How does a small protein grip a surface where nonpolar patches lie among acidic and basic side chains? It has to cover those patches while leaving nearby polar groups with either a partner or access to water. That is the problem posed by this largely helical site on a tetratricopeptide repeat protein from Burkholderiaceae. All structures and binding outcomes here are computer predictions, with nothing measured.

The target sequence is: MHERIQHSAVDNPVANGPSLPLWEELTRQGMNSASKQQQATAFTAYEHALTIARRLIEAPPPGRDEDCIAALVVSHHNLADLHADQGNRDAAARLLCQAHEFLIALTLSAERTATFRRIALRHSRETHVALIRHLARYGQHPLIARTLDDASLALSASGPARH

The starting design, a 75-residue minibinder, is: MTREEKIEKYLKLKKEVIKEAVEKGEELTAEEVVEAFLENLGEYLDEEKIEKVKELAEKWRDWPYIFMYDLLFVL

The predicted pose of the binder on its target:
Amino acid sequence: MHERIQHSAVDNPVANGPSLPLWEELTRQGMNSASKQQQATAFTAYEHALTIARRLIEAPPPGRDEDCIAALVVSHHNLADLHADQGNRDAAARLLCQAHEFLIALTLSAERTATFRRIALRHSRETHVALIRHLARYGQHPLIARTLDDASLALSASGPARH
Amino acid sequence: MTREEKIEKYLKLKKEVIKEAVEKGEELTAEEVVEAFLENLGEYLDEEKIEKVKELAEKWRDWPYIFMYDLLFVL
Repeated sequence: MHERIQHSAVDNPVANGPSLPLWEELTRQGMNSASKQQQATAFTAYEHALTIARRLIEAPPPGRDEDCIAALVVSHHNLADLHADQGNRDAAARLLCQAHEFLIALTLSAERTATFRRIALRHSRETHVALIRHLARYGQHPLIARTLDDASLALSASGPARH
Repeated sequence: MTREEKIEKYLKLKKEVIKEAVEKGEELTAEEVVEAFLENLGEYLDEEKIEKVKELAEKWRDWPYIFMYDLLFVL
């Protein structure tokens, strides 16, 4: 069975509510607008994509857990990138921290399966790297420092079952 | 080259690939992404990772924006 019918952008899935095809189209529109320096249009598309990603993570389509986690991370990072490009470094830092905190919370969520939590942990490496890159580019930031410390303590407190 | 250096090089490449597609009036494809990725970063990857990139490109043919994120995990 080919999956292309469910994922085709040409079928215009926007009319059917939150979905990964809708998220993909909004992300495409946002990145294209950002590359043209159309920042307000890019913000609108990315904010909508983040809303979709947050809705999807609450009830991911079957077999699409990792894609929904990816959408959540990409949506936060795209918004952070737009803010950083406009010189809004604190807004960018807040979004990067939100993404990392979200993934740490998913990693530690008792109501999620072990497989889901393992995926969230794996992707938290990328949200961690994004925080480190922000510090390297722009210098120390109190919120990022706190977020990194809190994440480290939370993961250590989850216990030896992770060894 | 460290993973962090590869990530930085890739994120710059990603912006260039998107800009080029927009300038041409074309939609970005996973094939264009993999071509640019291997041309610019392939020399820093072993054979197993190069094969993984090709596998991901086929898997995500219709999802180039998820594919571009997933490429970070190959670096």

Each round makes one mutation in the binder and compares the result with the reference, meaning the best design so far.

With phenylalanine in place of Tyr69, how does the binder compare with the reference? This helix 4 tyrosine rests against the target's Ala70, Val73, Val74 and His123, and hydrogen-bonds to that histidine. The variant is predicted to bind far worse, and it cannot be placed reliably on the target. Phenylalanine lacks only the hydroxyl, which suggests that the hydrogen bond helps anchor the binder.

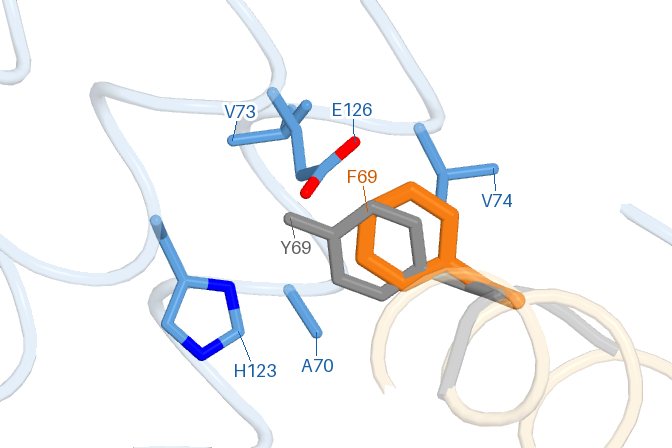
Phenylalanine (orange) in place of Tyr69 (gray) is laid onto the earlier pose, with target Ala70, Val73, Val74 and His123 in blue. Throughout, dashed lines are the polar contacts of just the one model drawn; the text follows the consensus of the predictions, so the two can differ.

What is the binding outcome of glutamate in place of Ile7? The isoleucine, in helix 1, only grazes the target's Glu126, Val129 and Arg133. A large reduction is predicted. The glutamate forms a salt bridge with target Arg133, but binder Glu8 loses its own, and the new charge sits near target Glu126. Trading one bridge for another while adding repulsion probably outweighs the extra packing by binder Leu11 and Tyr69.

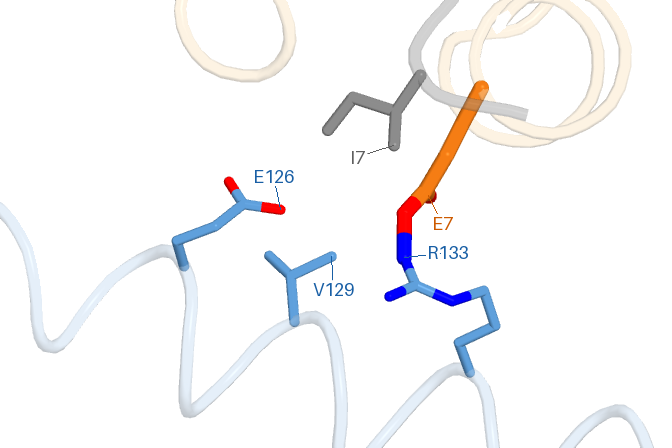
Glutamate in place of Ile7 is shown with target Glu126, Val129 and Arg133.

Could you help me understand how histidine in place of Pro64 affects recognition of the target? The proline, at the start of helix 4, just brushes target Glu24. Predicted recognition suffers greatly. The histidine finds no lasting contact, and the binder sits differently on the target. Proline restricts the backbone, so its role may be to hold neighbouring interface residues in position.

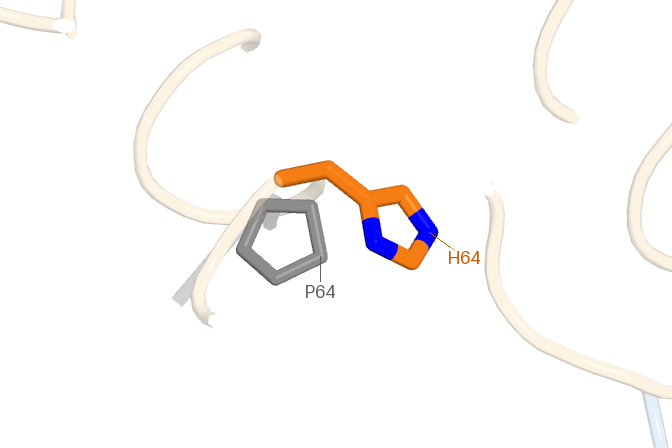
Histidine in place of Pro64 is shown with the old binder laid onto the new pose.

Does alanine in place of Val22 help, hurt or make no difference? This helix 1 valine lies against the target's Asn32 and Lys36. The mutation hurts predicted binding badly. Alanine still reaches Asn32 but no longer Lys36, while binder Ile66 gains contact with target Asp67. The valine's branched side chain seems to provide reach that a lone methyl group cannot.

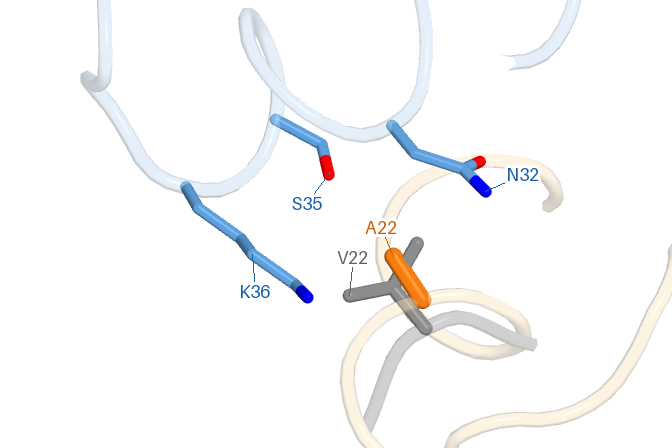
Alanine in place of Val22 appears with target Asn32, Ser35 and Lys36.

How does alanine in place of Val34 change binding? The valine belongs to helix 2 and has no lasting contact with the target. The mutation boosts predicted binding, so Ala34 is carried forward in a new reference. The alanine does not engage the target either. Binder Ile66 gains contact with target Asp67, but that also happens in the unfavorable previous round, so the contacts do not explain the gain.

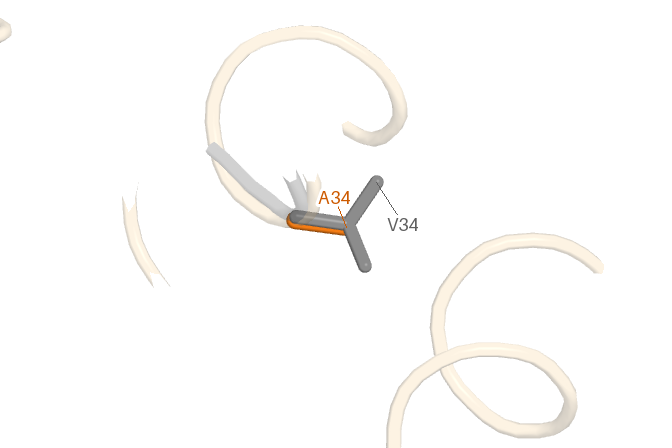
Alanine in place of Val34 is shown with no target residue near enough to draw.

Given phenylalanine in place of Leu41, how does the binder measure up to the new reference? This leucine, also in helix 2, makes no sustained contact with the target. The variant is expected to bind worse. Phenylalanine makes no such contact either, leaving the interface without an explanation; the larger ring might disturb the binder's own packing.

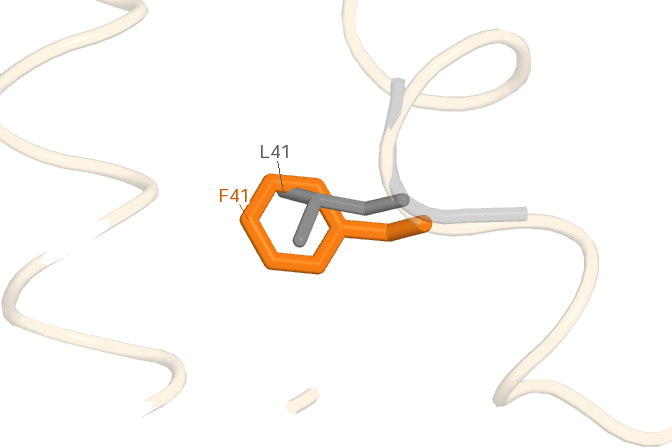
Phenylalanine in place of Leu41 is seen close up.

What happens to binding with serine in place of Trp63? From the loop before helix 4, the tryptophan covers the target's Leu20, Pro21, Glu24 and Arg64. The prediction is a reduction. Serine hydrogen-bonds to target Glu24, while binder Tyr65 loses its backbone hydrogen bond to that residue and picks up target Trp23. Target Glu66 gains a salt bridge with binder Lys59 but also lies near the like charge of binder Asp70. These rearrangements apparently cannot replace the broad surface of the indole ring.

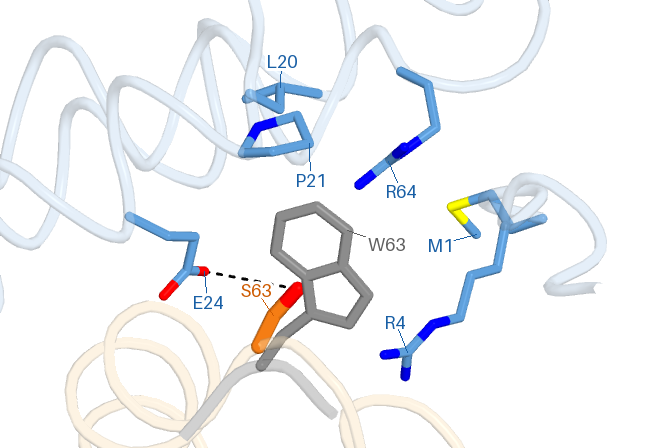
Serine in place of Trp63 is shown with target residues including Leu20, Pro21, Glu24 and Arg64.

What does tyrosine in place of Phe73 do to recognition, I wonder? This helix 4 ring sits against the target's Arg122, His123 and Glu126. Modelled recognition suffers severely. Tyrosine keeps those contacts and adds a hydrogen bond to His123, while binder Asp70 comes near the similarly charged target Glu66. The hydroxyl may cost more to remove from water than its bond repays, or it may interfere at the histidine that binder Tyr69 already uses.

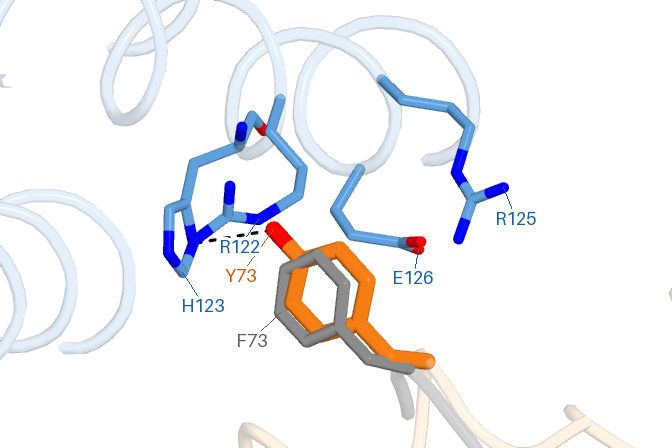
Tyrosine in place of Phe73 appears with target Arg122, His123, Arg125 and Glu126.

How would you rate leucine in place of Tyr69: helpful, harmful or neutral? The tyrosine covers the target's Ala70, Val73 and Val74, and both touches and hydrogen-bonds to His123. The mutation is predicted to be very harmful, and no dependable binding arrangement emerges. Leucine and phenylalanine both offer a nonpolar surface without a hydroxyl, so hydrophobicity alone appears insufficient here.

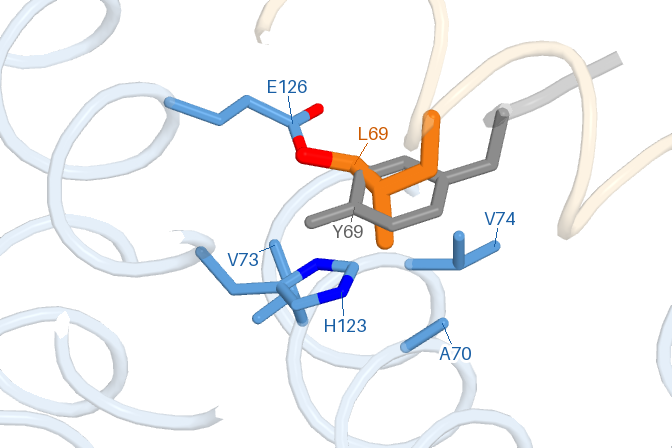
Leucine in place of Tyr69 is shown with target Ala70, Val73, Val74, His123 and Glu126.

Briefly, what does leucine in place of Trp63 do to binding? The tryptophan spans the target's Leu20, Pro21, Glu24 and Arg64. The mutation sharply erodes predicted binding. Leucine keeps Leu20 and Glu24 but lets go of Pro21 and Arg64. Both replacements point to a need for the wide, flat ring, although size alone cannot explain why the smaller serine loses less.

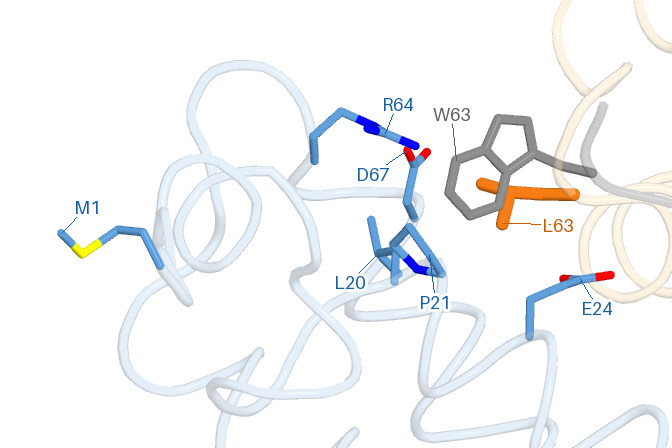
Leucine in place of Trp63 appears with target residues including Leu20, Pro21, Glu24 and Arg64.

With arginine in place of Lys9, how does binding compare with the reference? This helix 1 lysine has no regular partner on the target. The variant is predicted to bind comparably, and the reference keeps its lysine. Arginine preserves the positive charge and also finds no partner, which probably explains why so little changes.

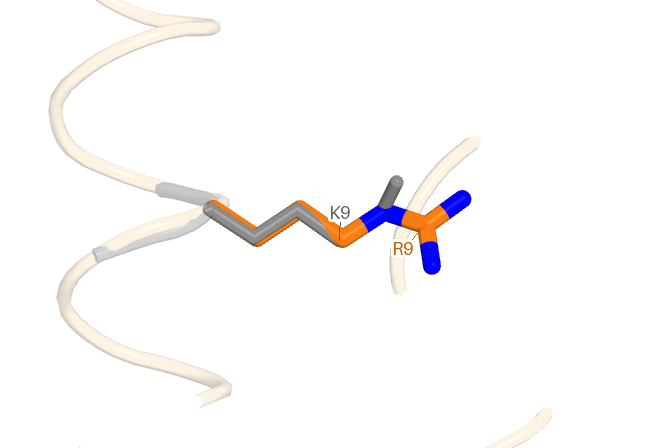
Arginine in place of Lys9 is seen close up.

What is the outcome for binding of arginine in place of Glu27? The glutamate lies in a loop and makes no persistent target contact. A large reduction is computed, even though arginine forms a salt bridge with target Glu24 and leans on target Arg28. One possible reason is that reversing the charge near the target's Arg4 and Arg28 replaces a diffuse attraction with repulsion.

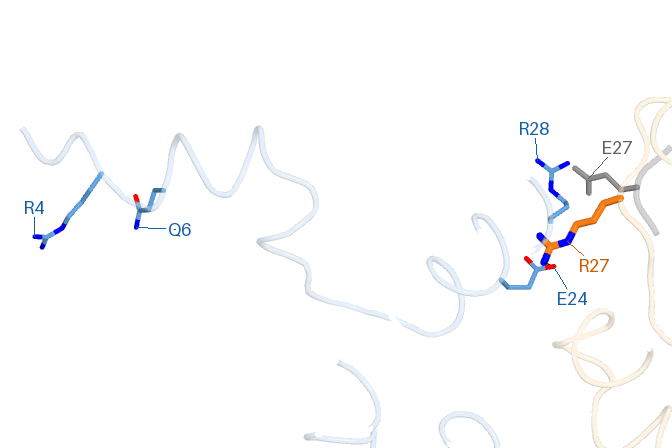
Arginine in place of Glu27 is shown with target Arg4, Gln6, Glu24 and Arg28.

Can you tell me how tyrosine in place of Glu27 affects recognition? Again, the loop glutamate holds no steady contact with the target. Recognition is predicted to suffer, though less than with arginine. The tyrosine settles against target Arg28. Both results fit an electrostatic reading, in which removing the negative charge costs something and reversing it costs more.

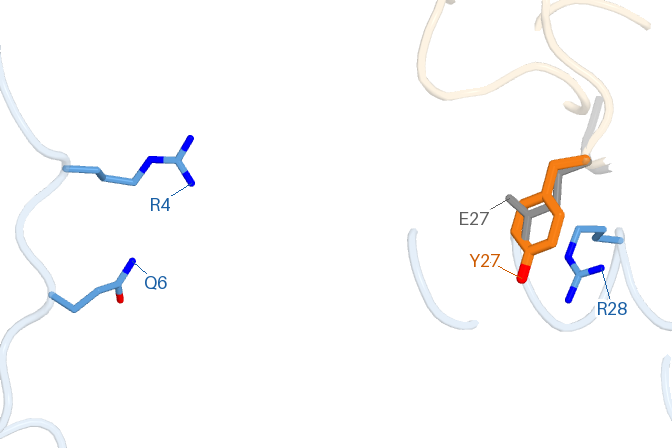
Tyrosine in place of Glu27 appears with target Arg4, Gln6 and Arg28.

Is tyrosine in place of Trp60 a help, a hindrance or neutral? This helix 3 tryptophan presses against target Asp67. The mutation helps predicted binding, and Tyr60 joins Ala34 in the reference. Tyrosine keeps the contact and adds a hydrogen bond to Asp67. A hydroxyl is a good donor for a carboxylate, which plausibly accounts for the gain even though binder Asp70 now lies near that same negative charge.

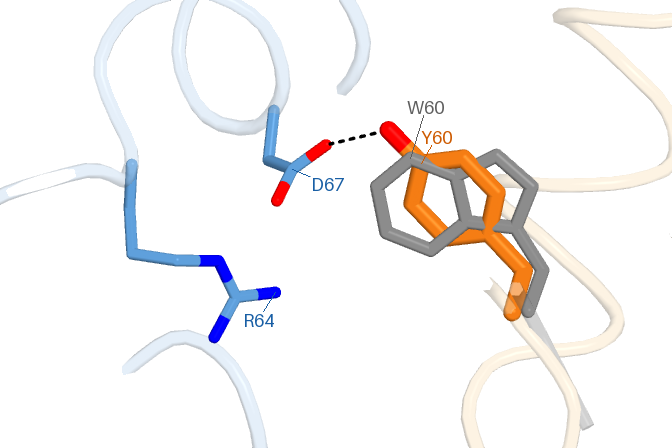
Tyrosine in place of Trp60 is shown with target Arg64 and Asp67.

In short, how does histidine in place of Ile66 alter binding? The isoleucine, in helix 4, nestles against the target's Trp23 and Asp67. The mutation erodes modelled binding. Histidine touches and hydrogen-bonds to Asp67 and makes a backbone hydrogen bond with target Glu24, but it gives up Trp23. The binder's Tyr60, Trp63 and Tyr65 also lose packing against the target's Asp67, Arg64 and Thr27, respectively. The new polar bonds seem a poor exchange for that close fit.

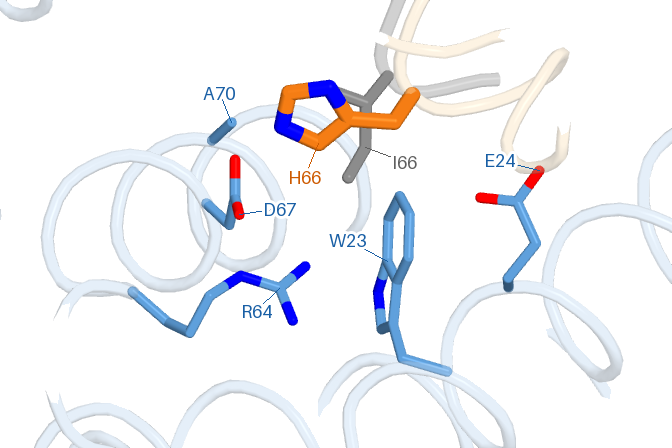
Histidine in place of Ile66 appears with target Trp23, Glu24, Arg64, Asp67 and Ala70.

With aspartate in place of Val22, how does the binder fare against the reference? The valine contacts the target's Asn32 and Lys36. The variant is predicted to bind far worse, and its position on the target becomes uncertain. Aspartate could in principle pair with lysine, but this result and the alanine one suggest that the spot prefers a nonpolar side chain with some bulk.

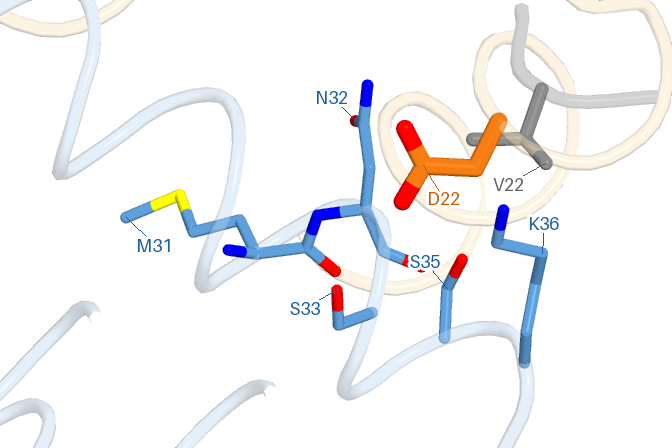
Aspartate in place of Val22 is laid onto the earlier pose, with target residues including Met31, Asn32, Ser35 and Lys36.

Which design comes out best overall? It is the one with alanine in place of Val34 and tyrosine in place of Trp60. It is predicted to bind far better than the starting design, and its interface is modelled with confidence.

Its sequence is: MTREEKIEKYLKLKKEVIKEAVEKGEELTAEEVAEAFLENLGEYLDEEKIEKVKELAEKYRDWPYIFMYDLLFVL

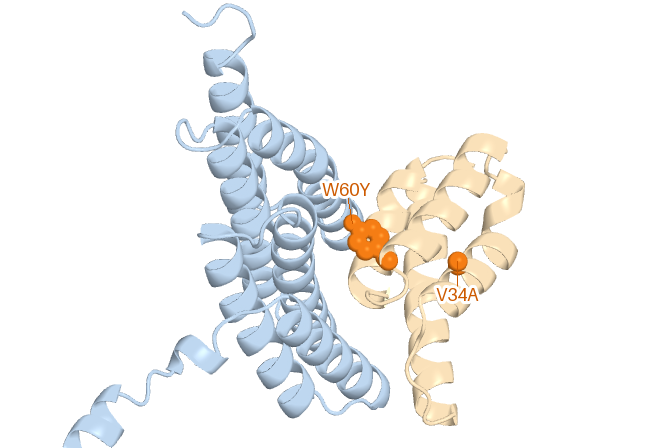
The whole final complex shows the target in pale blue and the binder in pale orange, with the changed side chains, Ala34 and Tyr60, as orange spheres.

So what does this target want from a binder? The predictions favor an aromatic face built around helix 4. Binder position 69 calls for tyrosine, with its ring on the target's Ala70, Val73 and Val74 and its hydroxyl at His123. Position 60 does better with tyrosine than tryptophan beside target Asp67, whereas position 73 prefers phenylalanine to tyrosine. The binder's broad Trp63 and nonpolar Ile66 cover the target patch around Leu20, Pro21 and Trp23, with binder Pro64 probably setting their geometry.

On binder helix 1, the predictions favor keeping Val22 and Ile7 nonpolar. The binder's Ile18 and Tyr65 add packing, and its Arg3 and Glu8 form salt bridges with target Glu126 and with target Arg133 and Arg137, respectively, though none of these is tested by mutation. Away from direct contact, the binder does best with Ala34, Leu41 and an acidic Glu27.

The predictions argue against shrinking the side chains that pack on the target, placing an acid beside target Glu126 or a base beside target Arg28, and trading close packing for polar bonds. Several variants gain a hydrogen bond or salt bridge and still lose predicted binding, so each new bond has to be weighed against what it displaces.